# Designing a minibinder for a DUF3168 domain-containing protein

The target is a DUF3168 domain-containing protein from Candidatus Bathyarchaeota.

Target sequence: MYKEIVEKILNLLQADATLSQTVKKWYFGFPPNPTQFPYIAVKFRGSRVRVETSYKERYEMDFEILVVDASMKEDDAEKSVMSLVETIDNVLDGNPTLDGLVDDSHISEVASETTLTEKGGVMVGALIMFTCFKTQI

Starting binder sequence: SRERREERRERIEEAEEIIEELYELIRQSSDHRYALKVRLVIMALAQLVKKIEDADDDDDDEDEENERAFEALKRRADELFEEARQ

Here is the predicted structure of the unmutated complex.
């Protein structure tokens, strides 16, 4: 279940023309030593199970979508990451059931951070918290 | 030179050690914004290791640039270690 959702998220994002033309690398899970930018990585974070009835359980499943870019030009990485996040938001908002794989989904939070590298170079990352819901009988 | 290659190798080993310690901060943290800060420093250090590995043998300017970058990232890592103690 969780593996299939991660793969589905990656496939939906890769199918978008803008993302596929822009993103250099795609990862299942977070890469330890990425060398190509921009990249997108998707990771299962965890789930919570709520018992709805004695025979019916609701899963709330959290995923992390990490977007990272780097540039020697002051504003370019930040603008790139912001644009990629907006595109990811649009793709996922357009398919909240992930083609019927889950009952519903939404982005619950976005966080962004920047670090300086060398001589005005920057690395920008955004972490998108993505929650999926599914009822199992 | 041999001395330059030895210094580069030692710098790479130091950077990789810092990366491993930073991953421990991620494993210990439930704060996803803090973990993102740590992960960016890990990725910047990894990028620097690659630059050191790929540097031309006789490029003194590149070596000085990489050294300044390493010291800046090491200071940033130290700040993150200190934040974890609080």
């Amino acid at each position: 279940m969780y593996k299939e959702i991660v793969e589905k998220i990656l496939n939906l994002l890769q199918a978008d023309a803008t993302l596929s033309q822009t993103v250099k690398k795609w990862y299942f899970g977070f890469p330890p030593n990425p060398t190509q930018f921009p990249y997108i990585a998707v990771k299962f974070r965890g789930s919570r199970v709520r018992v709805e009835t004695s025979y019916k359980e609701r899963y709330e499943m959290d995923f992390e979508i990490l977007v990272v870019d780097a540039s020697m030009k002051e504003d370019d990485a930040e603008k790139s990451v912001m644009s990629l996040v907006e595109t990811i938001d649009n793709v996922l908002d357009g398919n909240p059931t992930l083609d019927g794989l889950v009952d519903d989904s939404h982005i619950s939070e976005v966080a962004s951070e920047t670090t300086l590298t060398e001589k005005g170079g920057v690395m920008v990352g955004a972490l998108i918290m993505f929650t999926c819901f599914k009822t199992q009988i | 030179s041999r001395e330059r290659r030895e210094e580069r190798r030692e710098r790479i080993e130091e950077a990789e050690e810092i990366i491993e310690e930073l991953y421990e901060l991620i494993r210990q943290s439930s704060d996803h914004r803090y973990a993102l800060k740590v992960r960016l420093v890990i990725m910047a250090l990894a990028q620097l290791v690659k630059k050191i590995e790929d540097a031309d043998d006789d490029d003194d300017d590149e070596d000085e640039e990489n050294e300044r970058a390493f010291e800046a990232l090491k200071r940033r890592a130290d700040e993150l270690f200190e934040e974890a103690r609080q």

All structures and binding effects described here are computed, not measured in a laboratory.

## Leu36 to Ile and Leu40 to Tyr

Q: Does the mutant with Leu36 to Ile and Leu40 to Tyr bind less or more avidly than the starting design?

A: Far less avidly, according to the prediction. Both leucines sit in the binder's second helix and lie against target strands: Leu36 against Ser112, Glu113 and Gly125, and Leu40 against Glu113, Thr114, Thr115 and Met123. The mutant cannot be placed reliably on the target. Isoleucine branches nearer the backbone and tyrosine is bulkier, so either could spoil a close fit. The starting design remains the current lead.

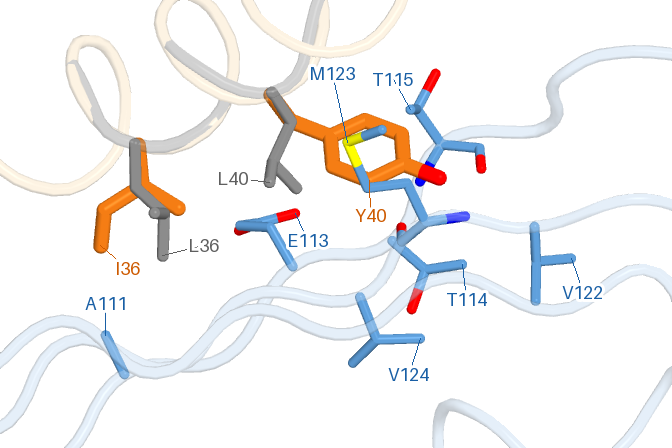
Leu36 to Ile and Leu40 to Tyr, overlaid on the starting pose near target Glu113, Thr115 and Met123, with old side chains gray, new ones orange and target residues blue. Here and below, any dashes link polar atoms that lie close in one sampled model; some don't hold up in repeat predictions, and the text doesn't count them.

## Glu65 to Trp

Q: I'm worried Glu65 to Trp might wreck binding. Should I be?

A: No, it seems to leave predicted binding alone. Glu65, in the third helix, touches target Lys119 but lies near the similarly negative Glu118. Tryptophan removes that charge and still touches Lys119, while binder Ala46 loses contact with target Asn33. With no net gain, Glu65 stays.

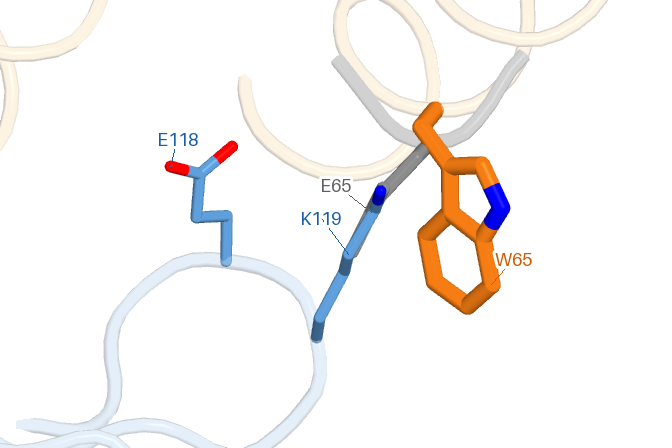
Glu65 to Trp beside target Glu118 and Lys119.

## Arg39 to Thr

Q: How does binding shift, if at all, with Arg39 to Thr?

A: It is predicted to shift downward, so Arg39 stays. This second-helix arginine rests against target Phe30, close to the positive Lys43. Threonine would relieve any repulsion, yet the mutant has no dependable bound arrangement. Arginine's long reach to the aromatic ring may be worth more than the neighboring charge costs.

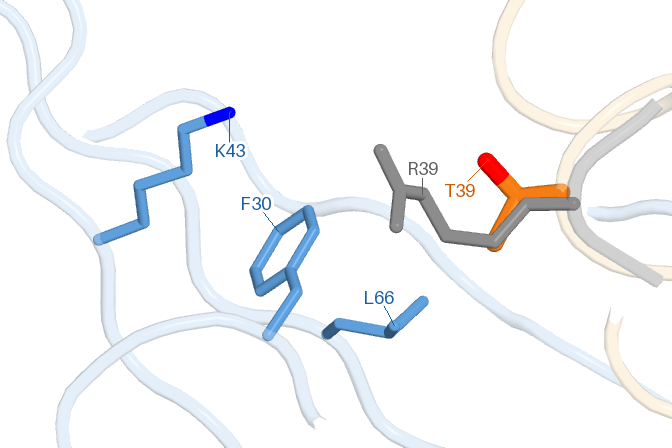
Arg39 to Thr with target Phe30, Lys43 and Leu66.

## Ala84 to Asp

Q: Is Ala84 to Asp a neutral change as far as binding goes?

A: Yes, it is predicted to be neutral. The position is near the end of the third helix, and neither side chain keeps in touch with the target, which probably explains why the added charge matters little. The current lead is unchanged.

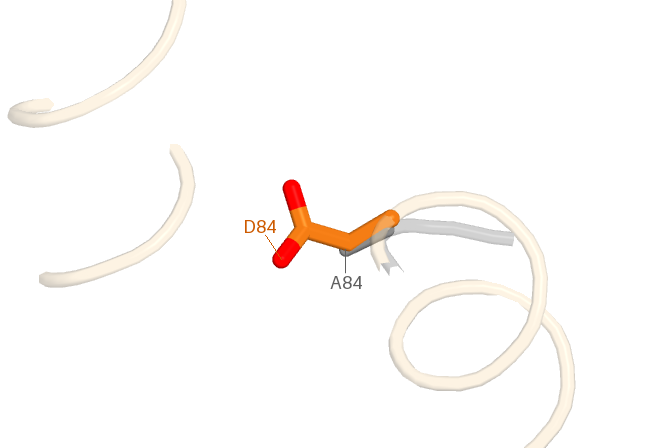
Ala84 to Asp, with no target residue near enough to draw.

## Ala46 to Asn

Q: In your opinion, does Ala46 to Asn push affinity up or down?

A: Up, by the prediction. Ala46, in the second helix, touches Asn33 in a target loop. Asparagine keeps that contact and adds a hydrogen bond to the backbone of target Pro32. Its amide can pair with a loop backbone as alanine's methyl cannot, a likely source of the gain. This mutant becomes the current lead.

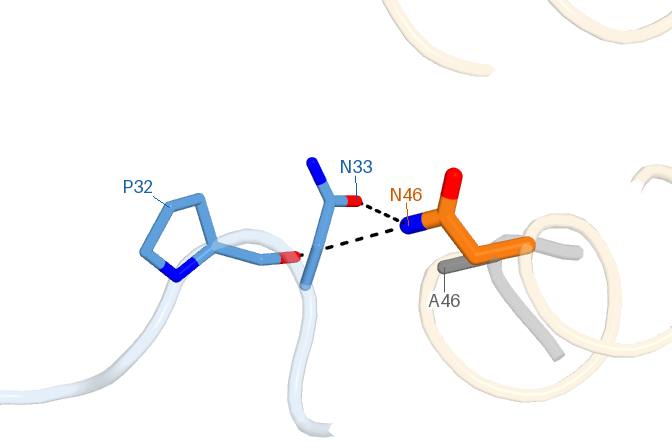
Ala46 to Asn beside target Pro32 and Asn33.

## Met43 to Ile and Arg76 to Gln

Q: May I ask whether the mutant with Met43 to Ile and Arg76 to Gln binds less or more avidly than the current lead?

A: More avidly, as modelled, and both replacements are carried forward. In the second helix, Met43 reaches target Pro34, Tyr39, Val68 and Met123, whereas the shorter isoleucine keeps only Pro34 and Met123. In the third helix, Arg76 grazes target Thr115, whereas glutamine forms a hydrogen bond with it.

Other contacts shift too. Binder Leu40 now reaches target Val68, and binder Gln47 and Leu48 settle against target Glu118. Binder Tyr23 loses its hydrogen bond to the target's Pro32 backbone, and binder Lys51 and Glu65 lose salt bridges to target Glu118 and Lys119, respectively. The new fit may outweigh these losses, but neither replacement can take the credit alone.

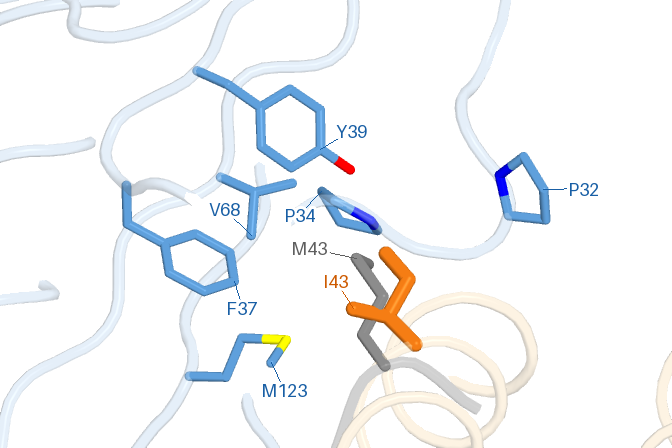
Met43 to Ile among target Pro34, Tyr39, Val68 and Met123.

## Lys37 to Tyr and Leu40 to Gln

Q: Should I worry that Lys37 to Tyr with Leu40 to Gln might wreck binding?

A: Yes, binding is predicted to worsen sharply, and neither is kept. Lys37, in the second helix, lies along target Glu113, while Leu40 is nestled among Val68, Glu113, Thr114, Thr115, Met123 and Gly125. No trustworthy complex emerges for the mutant. Burying a polar amide in leucine's place is plausibly costly, though trading a flexible, positive lysine for a ring could also hurt.

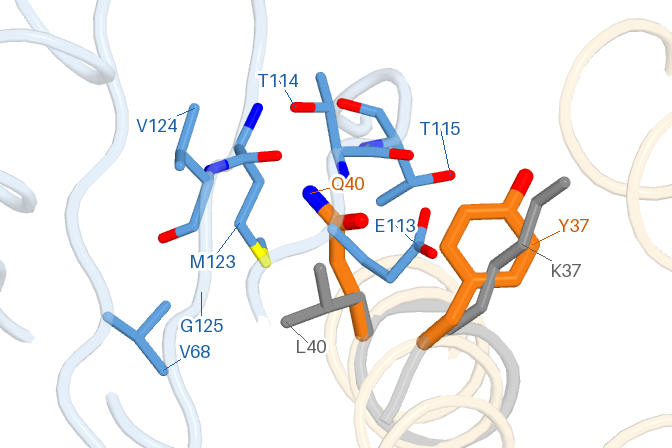
Lys37 to Tyr and Leu40 to Gln, overlaid on the current lead's pose near target Val68, Glu113, Thr115 and Met123.

## Ala44 to Pro

Q: Could you tell me how binding shifts, if at all, with Ala44 to Pro?

A: It shifts far downward in the prediction, so Ala44 stays. The alanine lightly brushes target Leu116, Thr117, Glu118 and Met123. Proline presses against Met123, and the salt bridges of binder Lys51 and Glu65 return. However, binder Leu40 leaves target Val68, and binder Gln47 and Leu48 leave target Glu118. Proline cannot donate the backbone hydrogen bond a helix needs, so it probably distorts the second helix, which carries most of the interface.

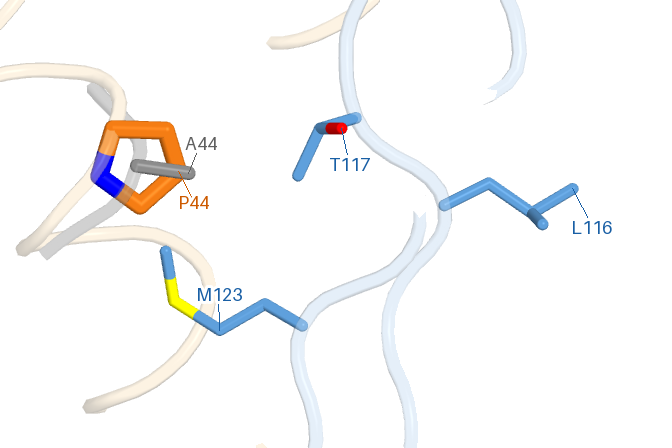
Ala44 to Pro beside target Leu116, Thr117 and Met123.

## Val41 to Leu and Gln76 to Arg

Q: Is Val41 to Leu with Gln76 to Arg neutral for binding?

A: No, the pair is predicted to be detrimental and is dropped. Val41, in the second helix, skims target Thr115, and Gln76 forms a hydrogen bond with it. Neither new side chain holds a lasting contact with the target. That fits a useful role for the glutamine, though the leucine may share the blame.

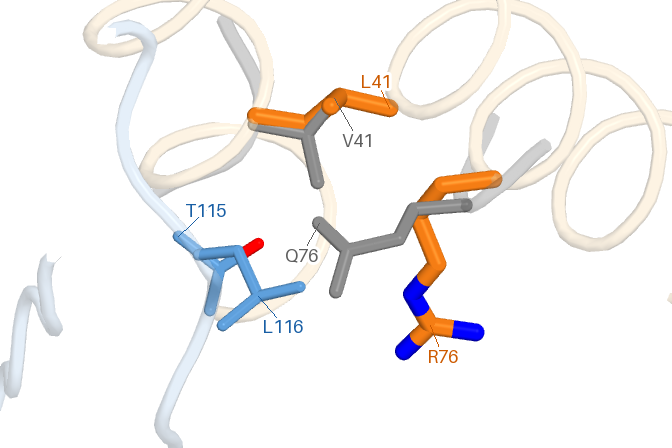
Val41 to Leu and Gln76 to Arg near target Thr115 and Leu116.

## Gln47 to His

Q: I'd welcome your view: does Gln47 to His push affinity up or down?

A: Predicted affinity goes up. Gln47, in the second helix, makes a hydrogen bond to the backbone of target Pro34 and rests against Phe37 and Glu118. Histidine preserves all this and adds a hydrogen bond to Asn33. Its flat, polar ring seems suited to a site offering both aromatic and hydrogen-bonding partners. Binder Lys37 also gains contact with target Thr114, including a hydrogen bond to its backbone. This mutant becomes the current lead.

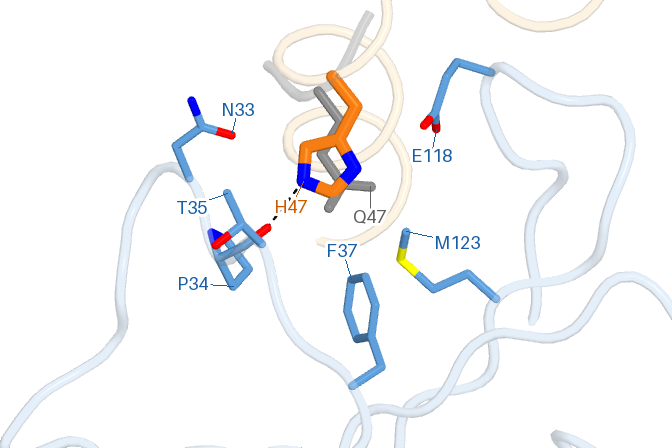
Gln47 to His with target Asn33, Pro34, Phe37 and Glu118.

## Lys50 to Asn

Q: Does the Lys50 to Asn mutant bind less or more avidly than the current lead?

A: About equally avidly, as computed. Lys50, in the second helix, has no persistent partner on the target, and asparagine only grazes target Asn33, apparently too lightly to matter. Lys50 stays.

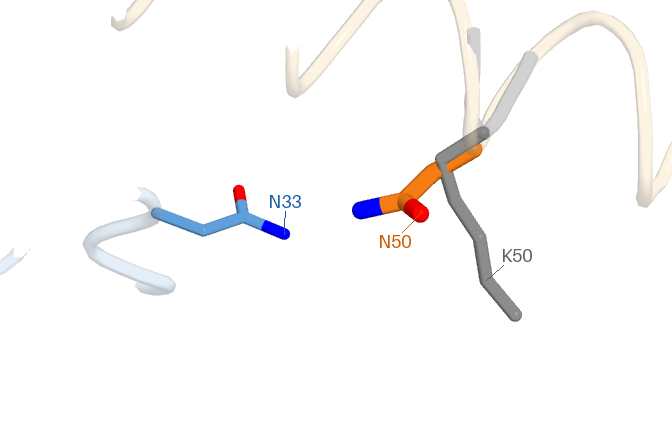
Lys50 to Asn near target Asn33.

## Ser30 to Asp

Q: I'm worried about what Ser30 to Asp might do to binding. Should I be?

A: No, predicted binding is about the same. Neither residue engages the target from this loop before the second helix. Binder Arg33 and Lys37 lose their hydrogen bonds to the backbone of target Ser112 and Thr114, respectively, and the contacts do not explain why this costs so little. Ser30 stays.

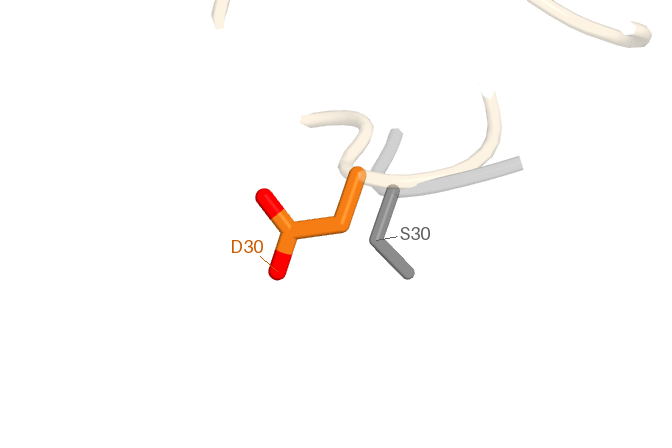
Ser30 to Asp, with no target residue in drawing range.

## His32 to Ala and Lys51 to Arg

Q: How does binding shift, if at all, with His32 to Ala and Lys51 to Arg?

A: It is expected to shift downward, and neither is adopted. Early in the second helix, His32 forms a hydrogen bond with target Arg45 and leans against Arg45 and Met129, whereas alanine merely brushes Arg45 and Leu127. Farther along, Lys51 lies against target Glu118 and Lys119, and arginine exchanges this for a hydrogen bond to the Glu118 backbone. Lost side-chain packing at either site could account for the decline.

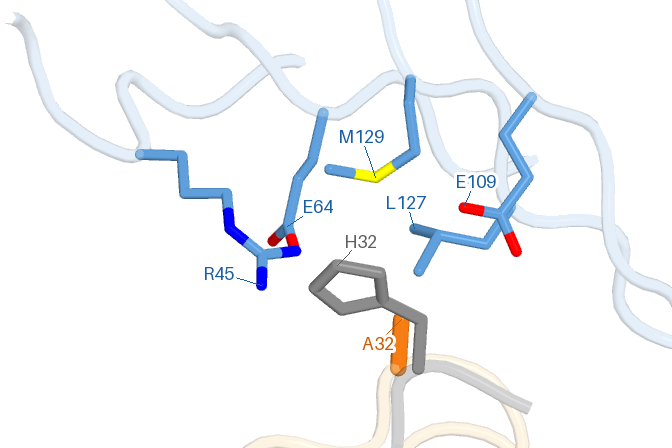
His32 to Ala near target Arg45, Leu127 and Met129.

## Ala35 to Arg

Q: Is Ala35 to Arg a neutral change for binding?

A: Yes, neutral in the prediction, so Ala35 stays. Although the position is in the second helix, neither side chain finds a regular target partner. Binder His32 loses its hydrogen bond to target Arg45, suggesting that this bond alone is dispensable.

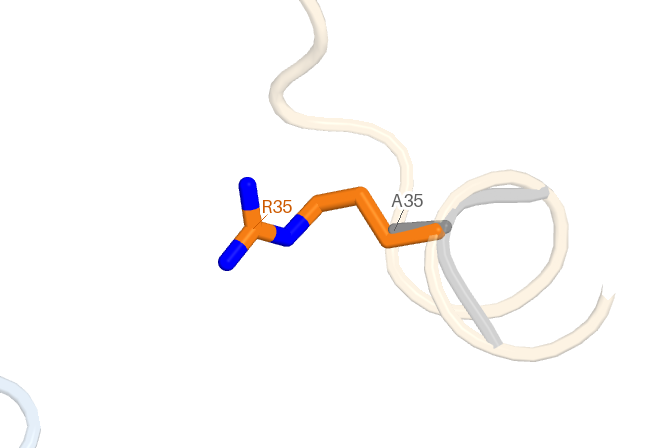
Ala35 to Arg, with no target residue close enough to show.

## Leu40 to His and Glu65 to Thr

Q: Would you say Leu40 to His with Glu65 to Thr pushes affinity up or down?

A: Far down, the prediction says, and both are discarded. Leu40 fills its site among target Val68, Met123 and the neighboring strand residues, while Glu65 now only skims target Lys119. The mutant finds no convincing position on the target. A polar ring at position 40 is the likelier cause, since position 65 tolerated tryptophan earlier, but the pairing leaves this unproven.

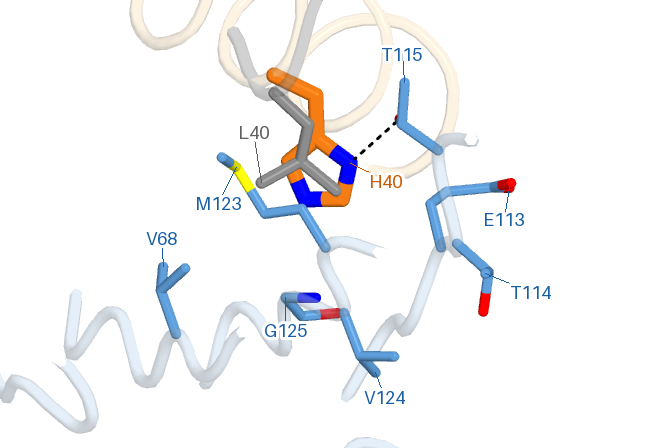
Leu40 to His among target Val68, Glu113, Thr115 and Met123.

## Ala44 to Ser

Q: May I ask whether the Ala44 to Ser mutant binds less or more avidly than the current lead?

A: It is predicted to bind about equally avidly, so Ala44 stays. Serine turns alanine's light contacts into a hydrogen bond with the backbone of target Leu116, perhaps only repaying the cost of drawing its hydroxyl out of water. Unlike proline, it is small and preserves the helix's backbone bonding.

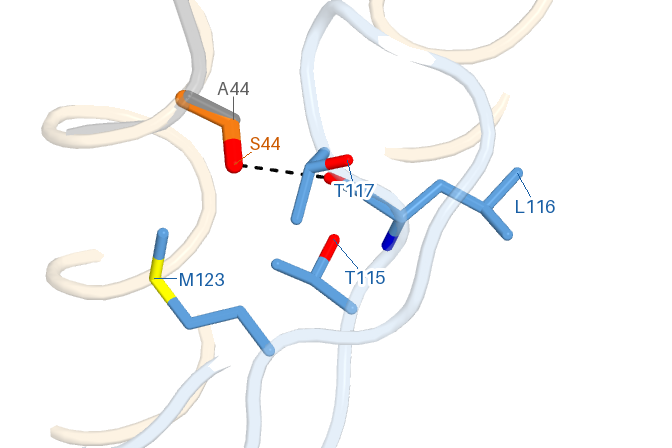
Ala44 to Ser beside target Thr115, Leu116, Thr117 and Met123.

## The resulting design

The best design carries Met43 to Ile, Ala46 to Asn, Gln47 to His and Arg76 to Gln. It is predicted to bind far better than the start, with a confidently modelled interface.

Final binder sequence: SRERREERRERIEEAEEIIEELYELIRQSSDHRYALKVRLVIIALNHLVKKIEDADDDDDDEDEENERAFEALKRQADELFEEARQ

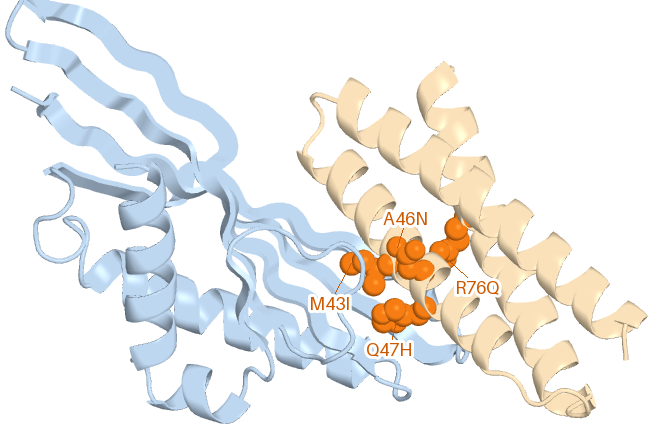
The whole final complex, with the target pale blue, the binder pale orange and side chains that differ from the start as orange spheres.

## What this target wants from a binder

The predictions favor an unbroken second helix laid against the target's strands, with aliphatic side chains at its center: Leu36 by target Gly125, Leu40 by Val68 and Met123, and Ile43 by Pro34 and Met123. Long side chains flank them, with binder Arg33 forming a salt bridge to target Glu113, Lys37 reaching Thr114 and Arg39 resting against Phe30.

Around this center, they favor polar groups with well-placed partners. Binder Asn46 and His47 bond to the target loop from Pro32 to Pro34, the clearest individual gains, and Gln76 bonds to target Thr115. Binder His32 and Lys51 appear worth keeping at the helix's ends, and position 44 suits a small residue.

They disfavor proline at binder position 44, shortening Arg39 to threonine, and polar or aromatic residues at position 40, although every replacement of Leu40 came with a second change. The replacements tried at binder positions 30, 35, 50 and 84, which make little or no contact, offer no predicted gain.